Side-chain swaps in a nanobody against an ATP-binding cassette domain

The target, an ATP-binding cassette domain-containing protein: MTKTLAVSGITRSFRGVKALVGVDLTVTSGAVLGLIGPNGAGKSTLVNIISGYDRPDTGTVTMDGVDVTRTDARTKARNGLARTFQHGHTYHGLSVRENIEVAALGTGRRRAEARRRATELMERLGIADRANQLAAALPHGTERRLGVARALAIEPRYLLLDEPAAGLNEGEIGEFGDVVRSIAAEGTGVLLIDHNIRLIMAVCDTIHVVVQGKSFLEGTPETVQRSEALAEAYLGRSGRAHDAA

The starting nanobody: QVQLQESGGGLVAAGGSLRLSCAASGNLSSFGQLGWYRQAPGKERELVASIFRDGKTLYADSVKGRFTISRDNAKNTVYLAMASLKPEDTAVYYCAAGPDDDDFIGFLFGLTIDYWGQGTQVTVSS

Computed backbone of the complex, before any changes:
Amino acid sequence: MTKTLAVSGITRSFRGVKALVGVDLTVTSGAVLGLIGPNGAGKSTLVNIISGYDRPDTGTVTMDGVDVTRTDARTKARNGLARTFQHGHTYHGLSVRENIEVAALGTGRRRAEARRRATELMERLGIADRANQLAAALPHGTERRLGVARALAIEPRYLLLDEPAAGLNEGEIGEFGDVVRSIAAEGTGVLLIDHNIRLIMAVCDTIHVVVQGKSFLEGTPETVQRSEALAEAYLGRSGRAHDAA
Amino acid sequence: QVQLQESGGGLVAAGGSLRLSCAASGNLSSFGQLGWYRQAPGKERELVASIFRDGKTLYADSVKGRFTISRDNAKNTVYLAMASLKPEDTAVYYCAAGPDDDDFIGFLFGLTIDYWGQGTQVTVSS
């Protein structure tokens, strides 16, 4: 039976502003789901709800058949749902290696095993040359890679990657794309959000489009990339979505 | 490096017309897509109209039949003719140029824009 992380009918409002007005998506074990949409479409709010850093007003979050809608972020992490963070979740007084080791130890690993895992992850993410450098001193793009390595250290069943390629050059983006595909090949379900559309089109098995807080379209990269129907529907959404007739 | 400079904005009464111009310092024919975005106070920047290298055009439904995008490659300029203006058209209007490639979904969502103009204010009084 295929394992999934799914959301159904997710809504969320802040002070009367509707950030999400109905989102349905499914992340499948071993696959990469891309999440794209214009700025302000609700992508970050959705990631916060899935990961347990926010609660939906309505709708459900289900992980491998278990309703985890009201489960907090710490419990979801212990149950195999990892996400990346831009800042505030690395230990700035610890080295790159130590940051990864702490995350690996948190799963019950012995010190030697945690060290081996940290070495593997630093090499996988291309940050091994900075192993002994303090996290506080990292360039922005390297700090994001450290965040990914820390998330992988817990051996997640599902991984939420929020703009992980920001600040990377074209060669680095290609290498990161290969890393994302290798993570999915190991059985991890991946949700990838990034502004780099070429990365999304190259690595995702399926792409989910969110517009104005609502699920809008889902399809393969080829279907989404050149869809004139998507362009017409998007450009007409404000007039048609609320048409009383 | 290409620079885009908008002109033609201003204050106009409801029902009136304006024509926005966007002059480019580079060759406009090198871009796969050109377009106009707008941003009203407190709103996200949104695509209003775009024109492809082959001349095909797309319009937001809110402006269809009232706005016309066009370009003049000899003058290296893209235009937005706006008619039947409404107060809800009040916004800062930005010219945008996408990459030389046909990734129109990135342009459509404002995610792969190579160059932005600085913006020109359009204000429509009731």
């Amino acid at each position: 039976m295929t394992k999934t992380l799914a959301v159904s009918g997710i809504t969320r409002s802040f002070r009367g502003v509707k950030a999400l007005v109905g989102v349905d998506l499914t992340v499948t074990s071993g696959a990469v789901l891309g999440l794209i949409g214009p700025n302000g479409a609700g992508k970050s709010t959705l990631v916060n709800i899935i990961s347990g850093y926010d609660r939906p007003d309505t709708g459900t979050v289900t992980m491998d058949g278990v309703d985890v809608t009201r489960t907090d972020a710490r419990t979801k992490a212990r149950n195999g749902l990892a996400r990346t963070f831009q800042h505030g979740h690395t230990y700035h007084g610890l080295s790159v290696r130590e940051n990864i080791e702490v995350a690996a130890l948190g799963t019950g690993r012995r010190r030697a095993e945690a060290r081996r895992r940290a070495t593997e992850l630093m090499e996988r993410l291309g940050i091994a040359d900075r192993a002994n450098q303090l996290a506080a001193a990292l360039p922005h793009g390297t700090e994001r890679r450290l965040g990914v390595a820390r998330a992988l250290a817990i051996e997640p069943r599902y991984l939420l990657l929020d703009e992980p390629a920001a600040g990377l050059n074209e060669g680095e983006i290609g290498e990161f794309g290969d890393v994302v595909r290798s993570i999915a090949a190991e059985g991890t379900g991946v949700l990838l959000i990034d502004h780099n559309i070429r990365l999304i089109m190259a690595v995702c098995d399926t792409i989910h489009v969110v517009v104005q807080g609502k699920s809008f379209l889902e399809g393969t990269p080829e279907t989404v990339q050149r869809s004139e129907a998507l362009a017409e529907a998007y450009l007409g959404r404000s007039g048609r979505a609320h048409d009383a007739a | 490096q290409v620079q885009l400079q908008e002109s033609g904005g201003g204050l106009v009464a409801a029902g009136g017309s304006l024509r926005l111009s966007c002059a480019a310092s580079g060759n406009l024919s090198s871009f796969g897509q050109l377009g106009w975005y707008r941003q009203a106070p407190g709103k996200e920047r949104e695509l209003v109209a775009s024109i492809f290298r082959d001349g095909k055009t797309l319009y937001a439904d809110s402006v269809k039949g009232r706005f016309t995008i066009s370009r003049d490659n000899a003058k290296n300029t893209v235009y937005l003719a706006m008619a039947s203006l409404k107060p809800e058209d009040t916004a800062v209007y930005y010219c945008a140029a996408g990459p030389d490639d046909d990734d129109f979904i990135g342009f459509l969502f404002g995610l792969t824009i190579d160059y932005w103009g600085q913006g020109t204010q359009v204000t429509v009084s009731s």

Both chains are numbered sequentially, without an antibody numbering scheme. All structures and binding effects here, however believable, were computed and never measured.

The site lay mainly on helices near the target's C-terminus. The nanobody's CDR3 covered hydrophobic target residues including Ile36, Ile197, Leu230 and Tyr234, while its framework met target Leu235. Binder Lys56, Asp101 and Asp102 formed salt bridges with target Glu228, Arg198 and Arg226, respectively. Each candidate was built on the best design so far, the baseline, and compared with it.

1. I105F/F109Y changed two CDR3 residues. Ile105 had rested on target Leu230, and Phe109 on target Ile36, Gly37, Pro38, Val209 and Tyr234. The pair seemed to diminish predicted affinity. No reliable pose emerged, so either the added bulk or the new hydroxyl could have been responsible.

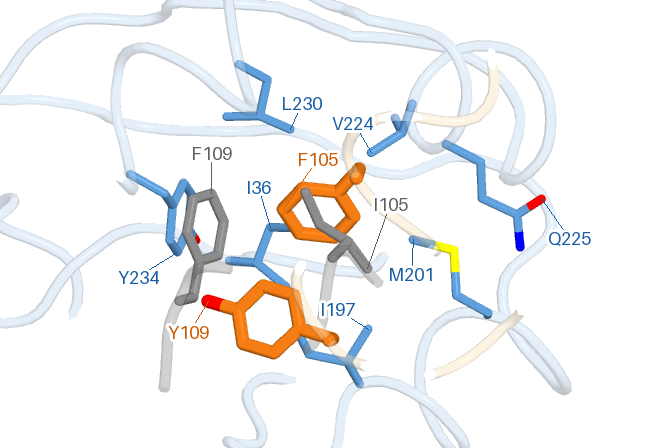
I105F/F109Y near target Ile36, Leu230 and Tyr234, with old side chains gray, new ones orange and target residues blue. The close-ups each come from a single predicted structure, whose polar contacts are dashed; only those that persist from model to model count as bonds in the text.

2. F104P/F109Y combined the same tyrosine with a proline in place of Phe104, which had lain against target Arg226 and Ala231. In the computational screen, it was predicted to weaken binding. The placement was again uncertain. Both candidates so far had put a hydroxyl into mostly nonpolar surroundings, a possible shared cost.

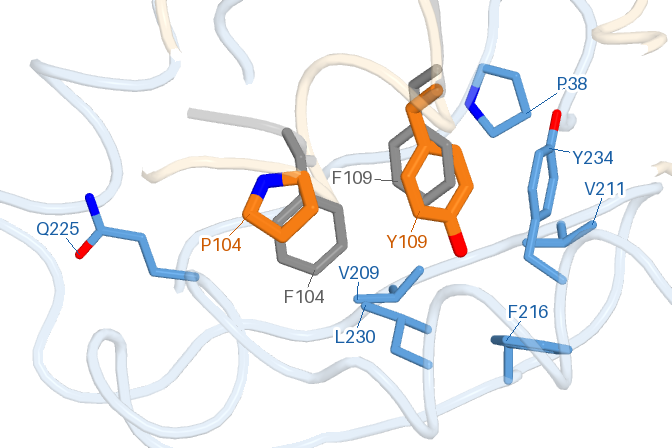
F104P/F109Y overlaid on the baseline pose, near target Pro38, Val209 and Tyr234.

3. D101E/G106N lengthened the CDR3 acid paired with target Arg198 and replaced a glycine that grazed target Ile197. Grafting it onto the baseline loosened the modelled grip. Without a dependable pose, I could only guess that the salt bridge was disturbed or that an amide suited Ile197 poorly.

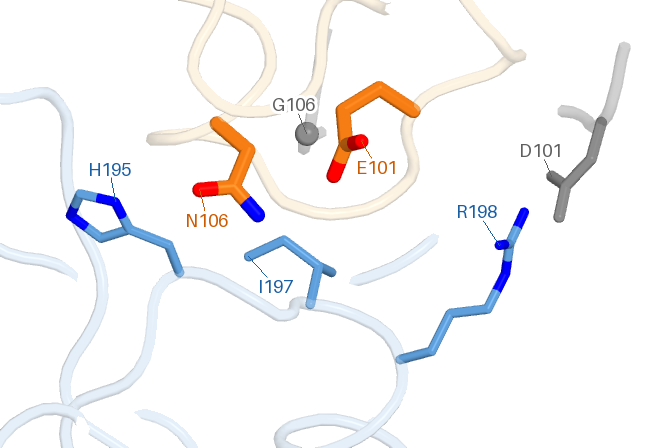
D101E/G106N overlaid on the baseline pose, near target His195, Ile197 and Arg198.

4. L58M/I105E altered CDR2 Leu58, in faint contact with target Ala231 and Leu235, and Ile105, the partner of target Leu230. With these swaps introduced, binding was expected to weaken. The complex was poorly defined, but burying a carboxylate against leucine would plausibly have been costly.

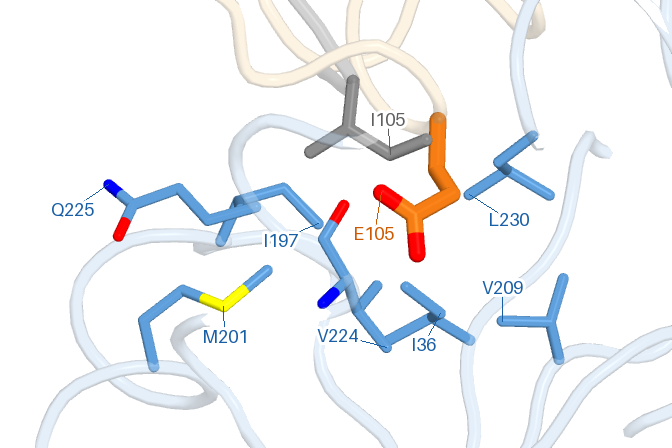
I105E overlaid on the baseline pose, near target Ile36, Val224 and Leu230.

5. F104P/L108V shrank two CDR3 side chains. Phe104 had touched target Arg226 and Ala231, and Leu108 target Ala231, Tyr234 and Leu235. The pair seemed to enhance predicted affinity and became the baseline. The pose shifted, with Pro104 on target Arg226 and Glu228, and Val108 on target Ala231 and Leu235. Binder Phe52 and Leu58 gained packing on target Glu228 and Glu232, and the backbone of Ile105 hydrogen-bonded to that of target Gln225, while Phe109 left target residues 36 to 38. Smaller side chains and a stiffer loop may have allowed a better seating.

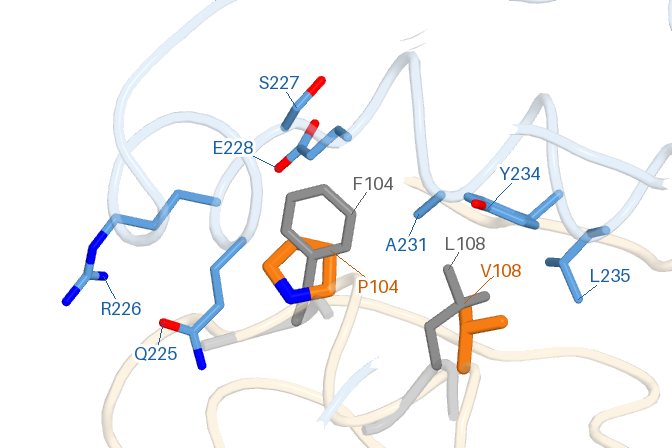
F104P/L108V near target Arg226, Glu228, Ala231 and Leu235, with the previous binder overlaid on the new pose.

6. F109Y/L111S changed Phe109, now on target Ile197 and Tyr234, and CDR3 Leu111, on target Ile197 and Arg198. The screen predicted much weaker binding and gave no trustworthy pose. Both swaps added polarity around Ile197, though their effects could not be separated.

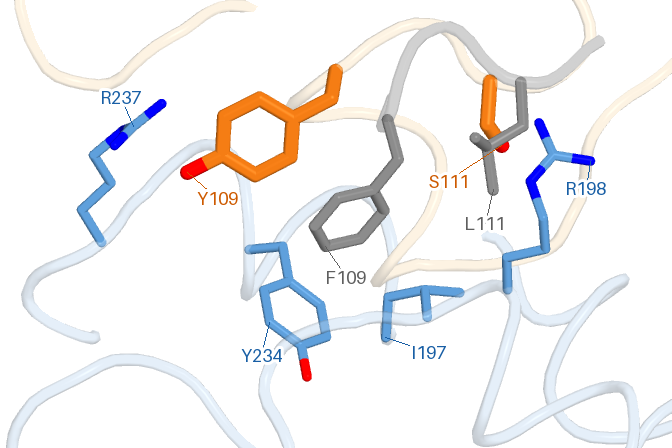
F109Y/L111S overlaid on the baseline pose, near target Ile197, Arg198 and Tyr234.

7. D101E/D103V replaced two CDR3 aspartates. Asp101 no longer had a steady partner, while Asp103 packed against and hydrogen-bonded to target Gln225. Adding the pair to the baseline loosened its predicted hold. The pose was unresolved. Valine could not keep that side-chain hydrogen bond, but the glutamate might equally have been at fault.

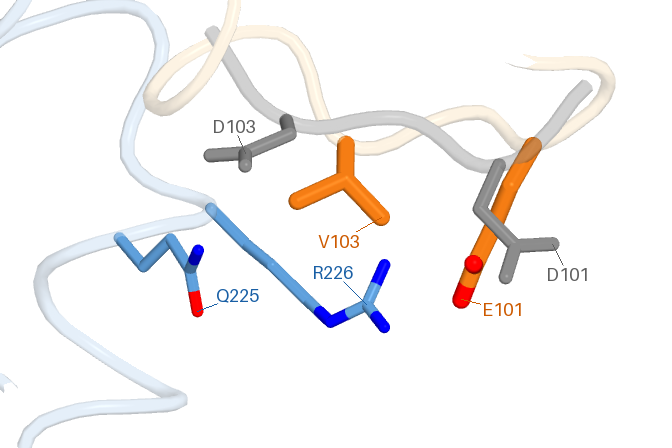
D101E/D103V overlaid on the baseline pose, near target Gln225 and Arg226.

8. K56R/D103E kept both charges while changing CDR2 Lys56, salt-bridged to target Glu228, and Asp103, bonded to target Gln225. Once these went in, binding was expected to weaken. No convincing pose was found; perhaps reach and geometry mattered as well as charge.

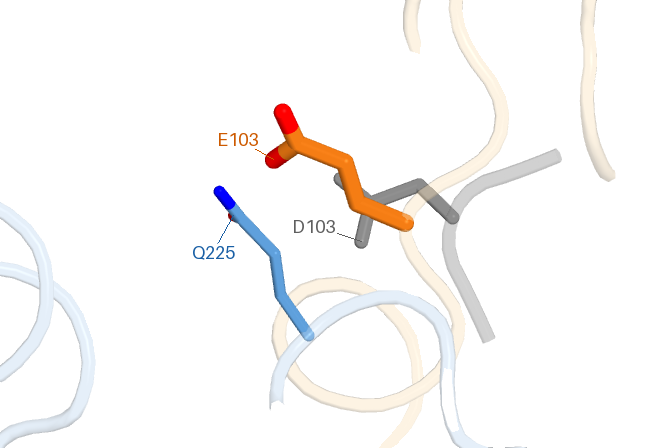
D103E beside target Gln225.

9. F52N/F109M removed two aromatic rings: CDR2 Phe52 from target Glu228, and Phe109 from target Ile197 and Tyr234. It seemed to diminish predicted affinity sharply. The binder had no clear placement, and I suspected that neither a small amide nor a flexible methionine replaced a flat packing surface well.

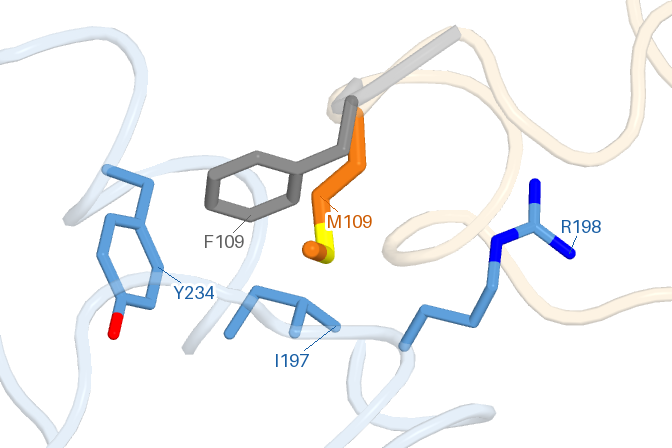
F109M overlaid on the baseline pose, near target Ile197, Arg198 and Tyr234.

10. Y59P/D103I changed CDR2 Tyr59, which only brushed target Leu235, and Asp103, the partner of target Gln225. The calculations predicted a large loss of binding, with no settled pose. Proline lacks a backbone NH and may have distorted the strand flanking CDR2, although the isoleucine could also have contributed.

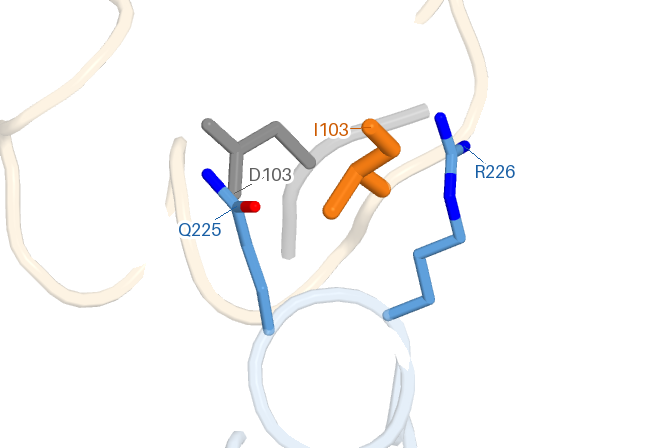
D103I overlaid on the baseline pose, near target Gln225 and Arg226.

11. P104N/F109I replaced the proline lying on target Arg226 and Glu228 and the ring lying on target Ile197 and Tyr234. Grafting it onto the baseline greatly loosened the modelled grip. The geometry was uncertain, but a floppier loop and lost aromatic packing were both reasonable explanations.

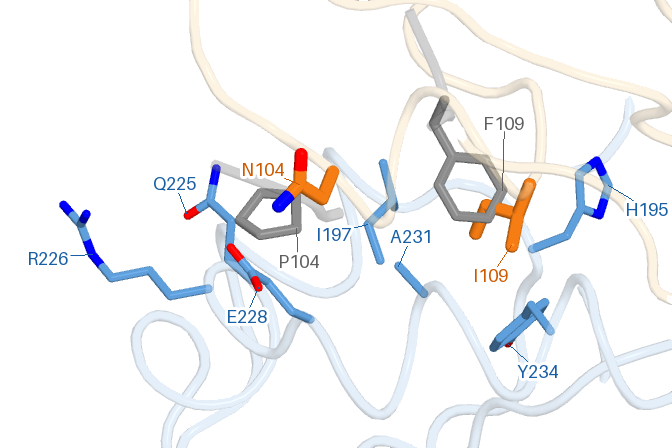
P104N/F109I near target Ile197, Arg226, Glu228 and Tyr234.

12. Y59F/F109L took the hydroxyl off Tyr59, at the edge of target Leu235, and put leucine where Phe109 met target Ile197 and Tyr234. With both in place, binding was expected to fall steeply. No credible pose resulted. Since Y59F was the milder change, this hinted that hydrophobicity alone was insufficient at 109.

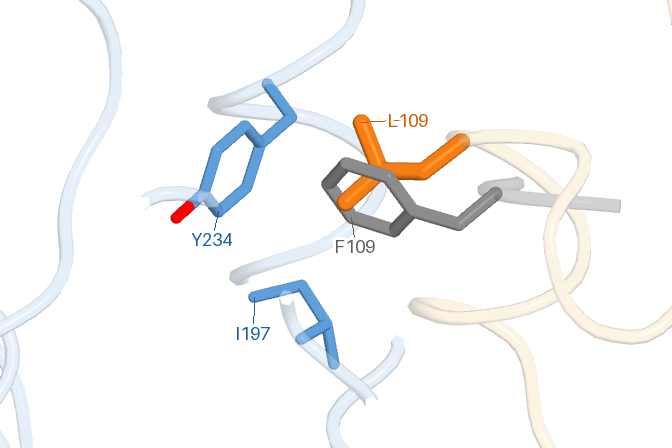
F109L near target Ile197 and Tyr234.

13. L58Y/L111D changed Leu58, packed on target Glu232 and Leu235, and Leu111, packed on target Ile197 and Arg198. Predicted affinity seemed to drop dramatically. Although aspartate might have paired with Arg198, no reliable pose supported that. Crowding at 58 or a charge beside Ile197 could have explained the loss.

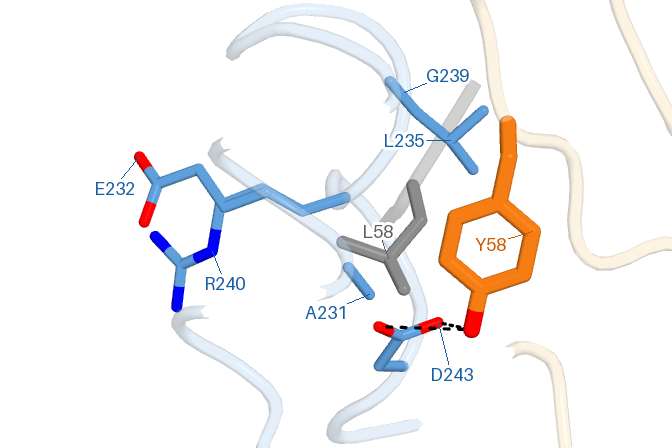
L58Y near target Ala231, Glu232 and Leu235.

14. D103V/I105F brought together two swaps seen separately before. Asp103 had hydrogen-bonded to target Gln225, and Ile105 had touched target Gln225, Leu230 and Ala231. The screen predicted far stronger binding, and this became the baseline. In a shifted pose, Phe105 kept the backbone bond to Gln225 and extended its packing to target Ile36, Ile197, Met201, Val224 and Tyr234, while Val103 made only glancing contacts. The backbones of binder Gly106 and Gly110 gained hydrogen bonds to target Gln225 and Arg198, respectively, and binder Asp61 lost its bond to target Leu235. The ring probably filled a hydrophobic pocket, though it was never tested alone. In candidate 1 it had come with Tyr109 and a different loop.

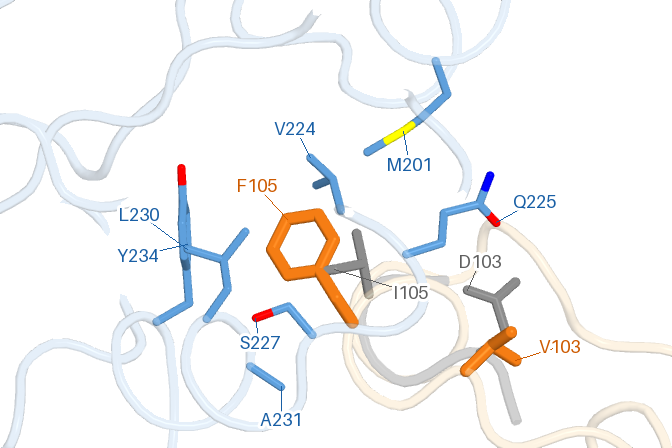
D103V/I105F near target Met201, Val224, Gln225, Leu230 and Tyr234.

15. G106L/L111S replaced Gly106, backbone-bonded to target Gln225, and Leu111, which covered target Ile197, Arg198 and Met201. Grafting it onto the baseline tightened the modelled grip, so it was carried forward. The pose moved again. Leu106 packed on target Ile197, Met201 and Gln225, Ser111 made a backbone hydrogen bond to target Arg198, and Val108 reached target Tyr234. Binder Gly110 lost its bond to Arg198, and Asp101 lost a salt bridge it had picked up with target Arg226. Leu106 apparently took over the hydrophobic patch from Leu111, compensation that candidate 6 had lacked.

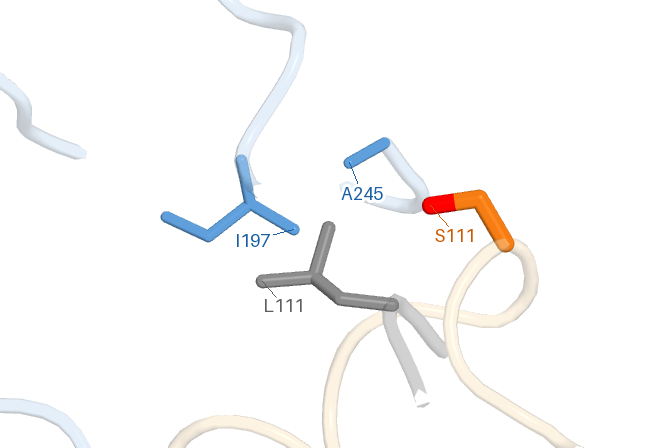
L111S near target Ile197 and Ala245, with the previous binder overlaid on the new pose.

16. D101E/F109Y changed Asp101, which had no steady contact, and Phe109, still on target Ile197 and Tyr234. With these introduced, binding was expected to weaken greatly. Yet Tyr109 kept both partners and Glu101 merely skimmed target Arg226, so the contacts did not explain the drop.

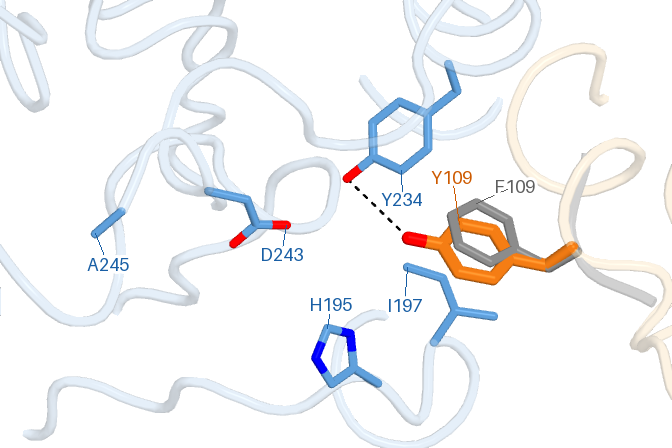
F109Y near target His195, Ile197 and Tyr234.

17. P99R/F109Y changed CDR3 Pro99, which had no stable target partner, and Phe109 on target Ile197 and Tyr234. It seemed to diminish predicted affinity substantially. Arg99 found no steady contact, while Tyr109 kept its packing and added target His242. Binder Asp102 gained a salt bridge with target Arg226, and Val108 lost target Tyr234. These small changes gave no clear cause, though an unpaired hydroxyl or a less constrained loop was possible.

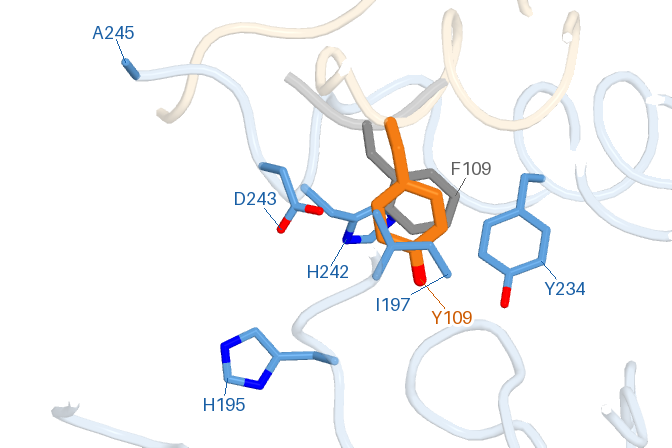
F109Y near target Ile197, Tyr234 and His242.

The best design was candidate 15, carrying D103V/F104P/I105F/G106L/L108V/L111S. It had a confidently modelled interface and was predicted to bind far better than the starting nanobody.

Its sequence: QVQLQESGGGLVAAGGSLRLSCAASGNLSSFGQLGWYRQAPGKERELVASIFRDGKTLYADSVKGRFTISRDNAKNTVYLAMASLKPEDTAVYYCAAGPDDDVPFLFVFGSTIDYWGQGTQVTVSS

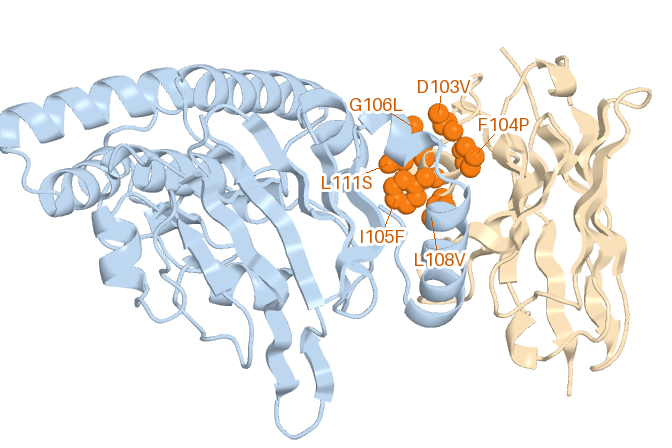
The whole final complex, with the target pale blue, the binder pale orange and side chains that differ from the start as orange spheres.

The predictions favored a hydrophobic CDR3 centered on Phe105, with its ring among target Ile36, Ile197, Met201, Val224, Leu230 and Tyr234 and its backbone bonded to target Gln225. Around it they favored leucine at 106, phenylalanine at 109, and compact residues in Val103, Pro104 and Val108. Ser111 suited the design when Leu106 covered target Ile197. Outside CDR3, binder Leu47 and Leu58 packed on target Leu235 and Phe52 on target Glu228, while Lys56 and Lys64 paired with target Glu228 and Glu232.

The clearest thing to avoid was replacing Phe109, since every candidate with tyrosine, methionine, isoleucine or leucine there was predicted to bind worse. Candidates with Glu101, an acid at 105 or 111, or changes in and beside CDR2 also fared poorly. All swaps came in pairs, so these preferences remained inferences, and several swaps in the best design had appeared in weaker candidates with other partners.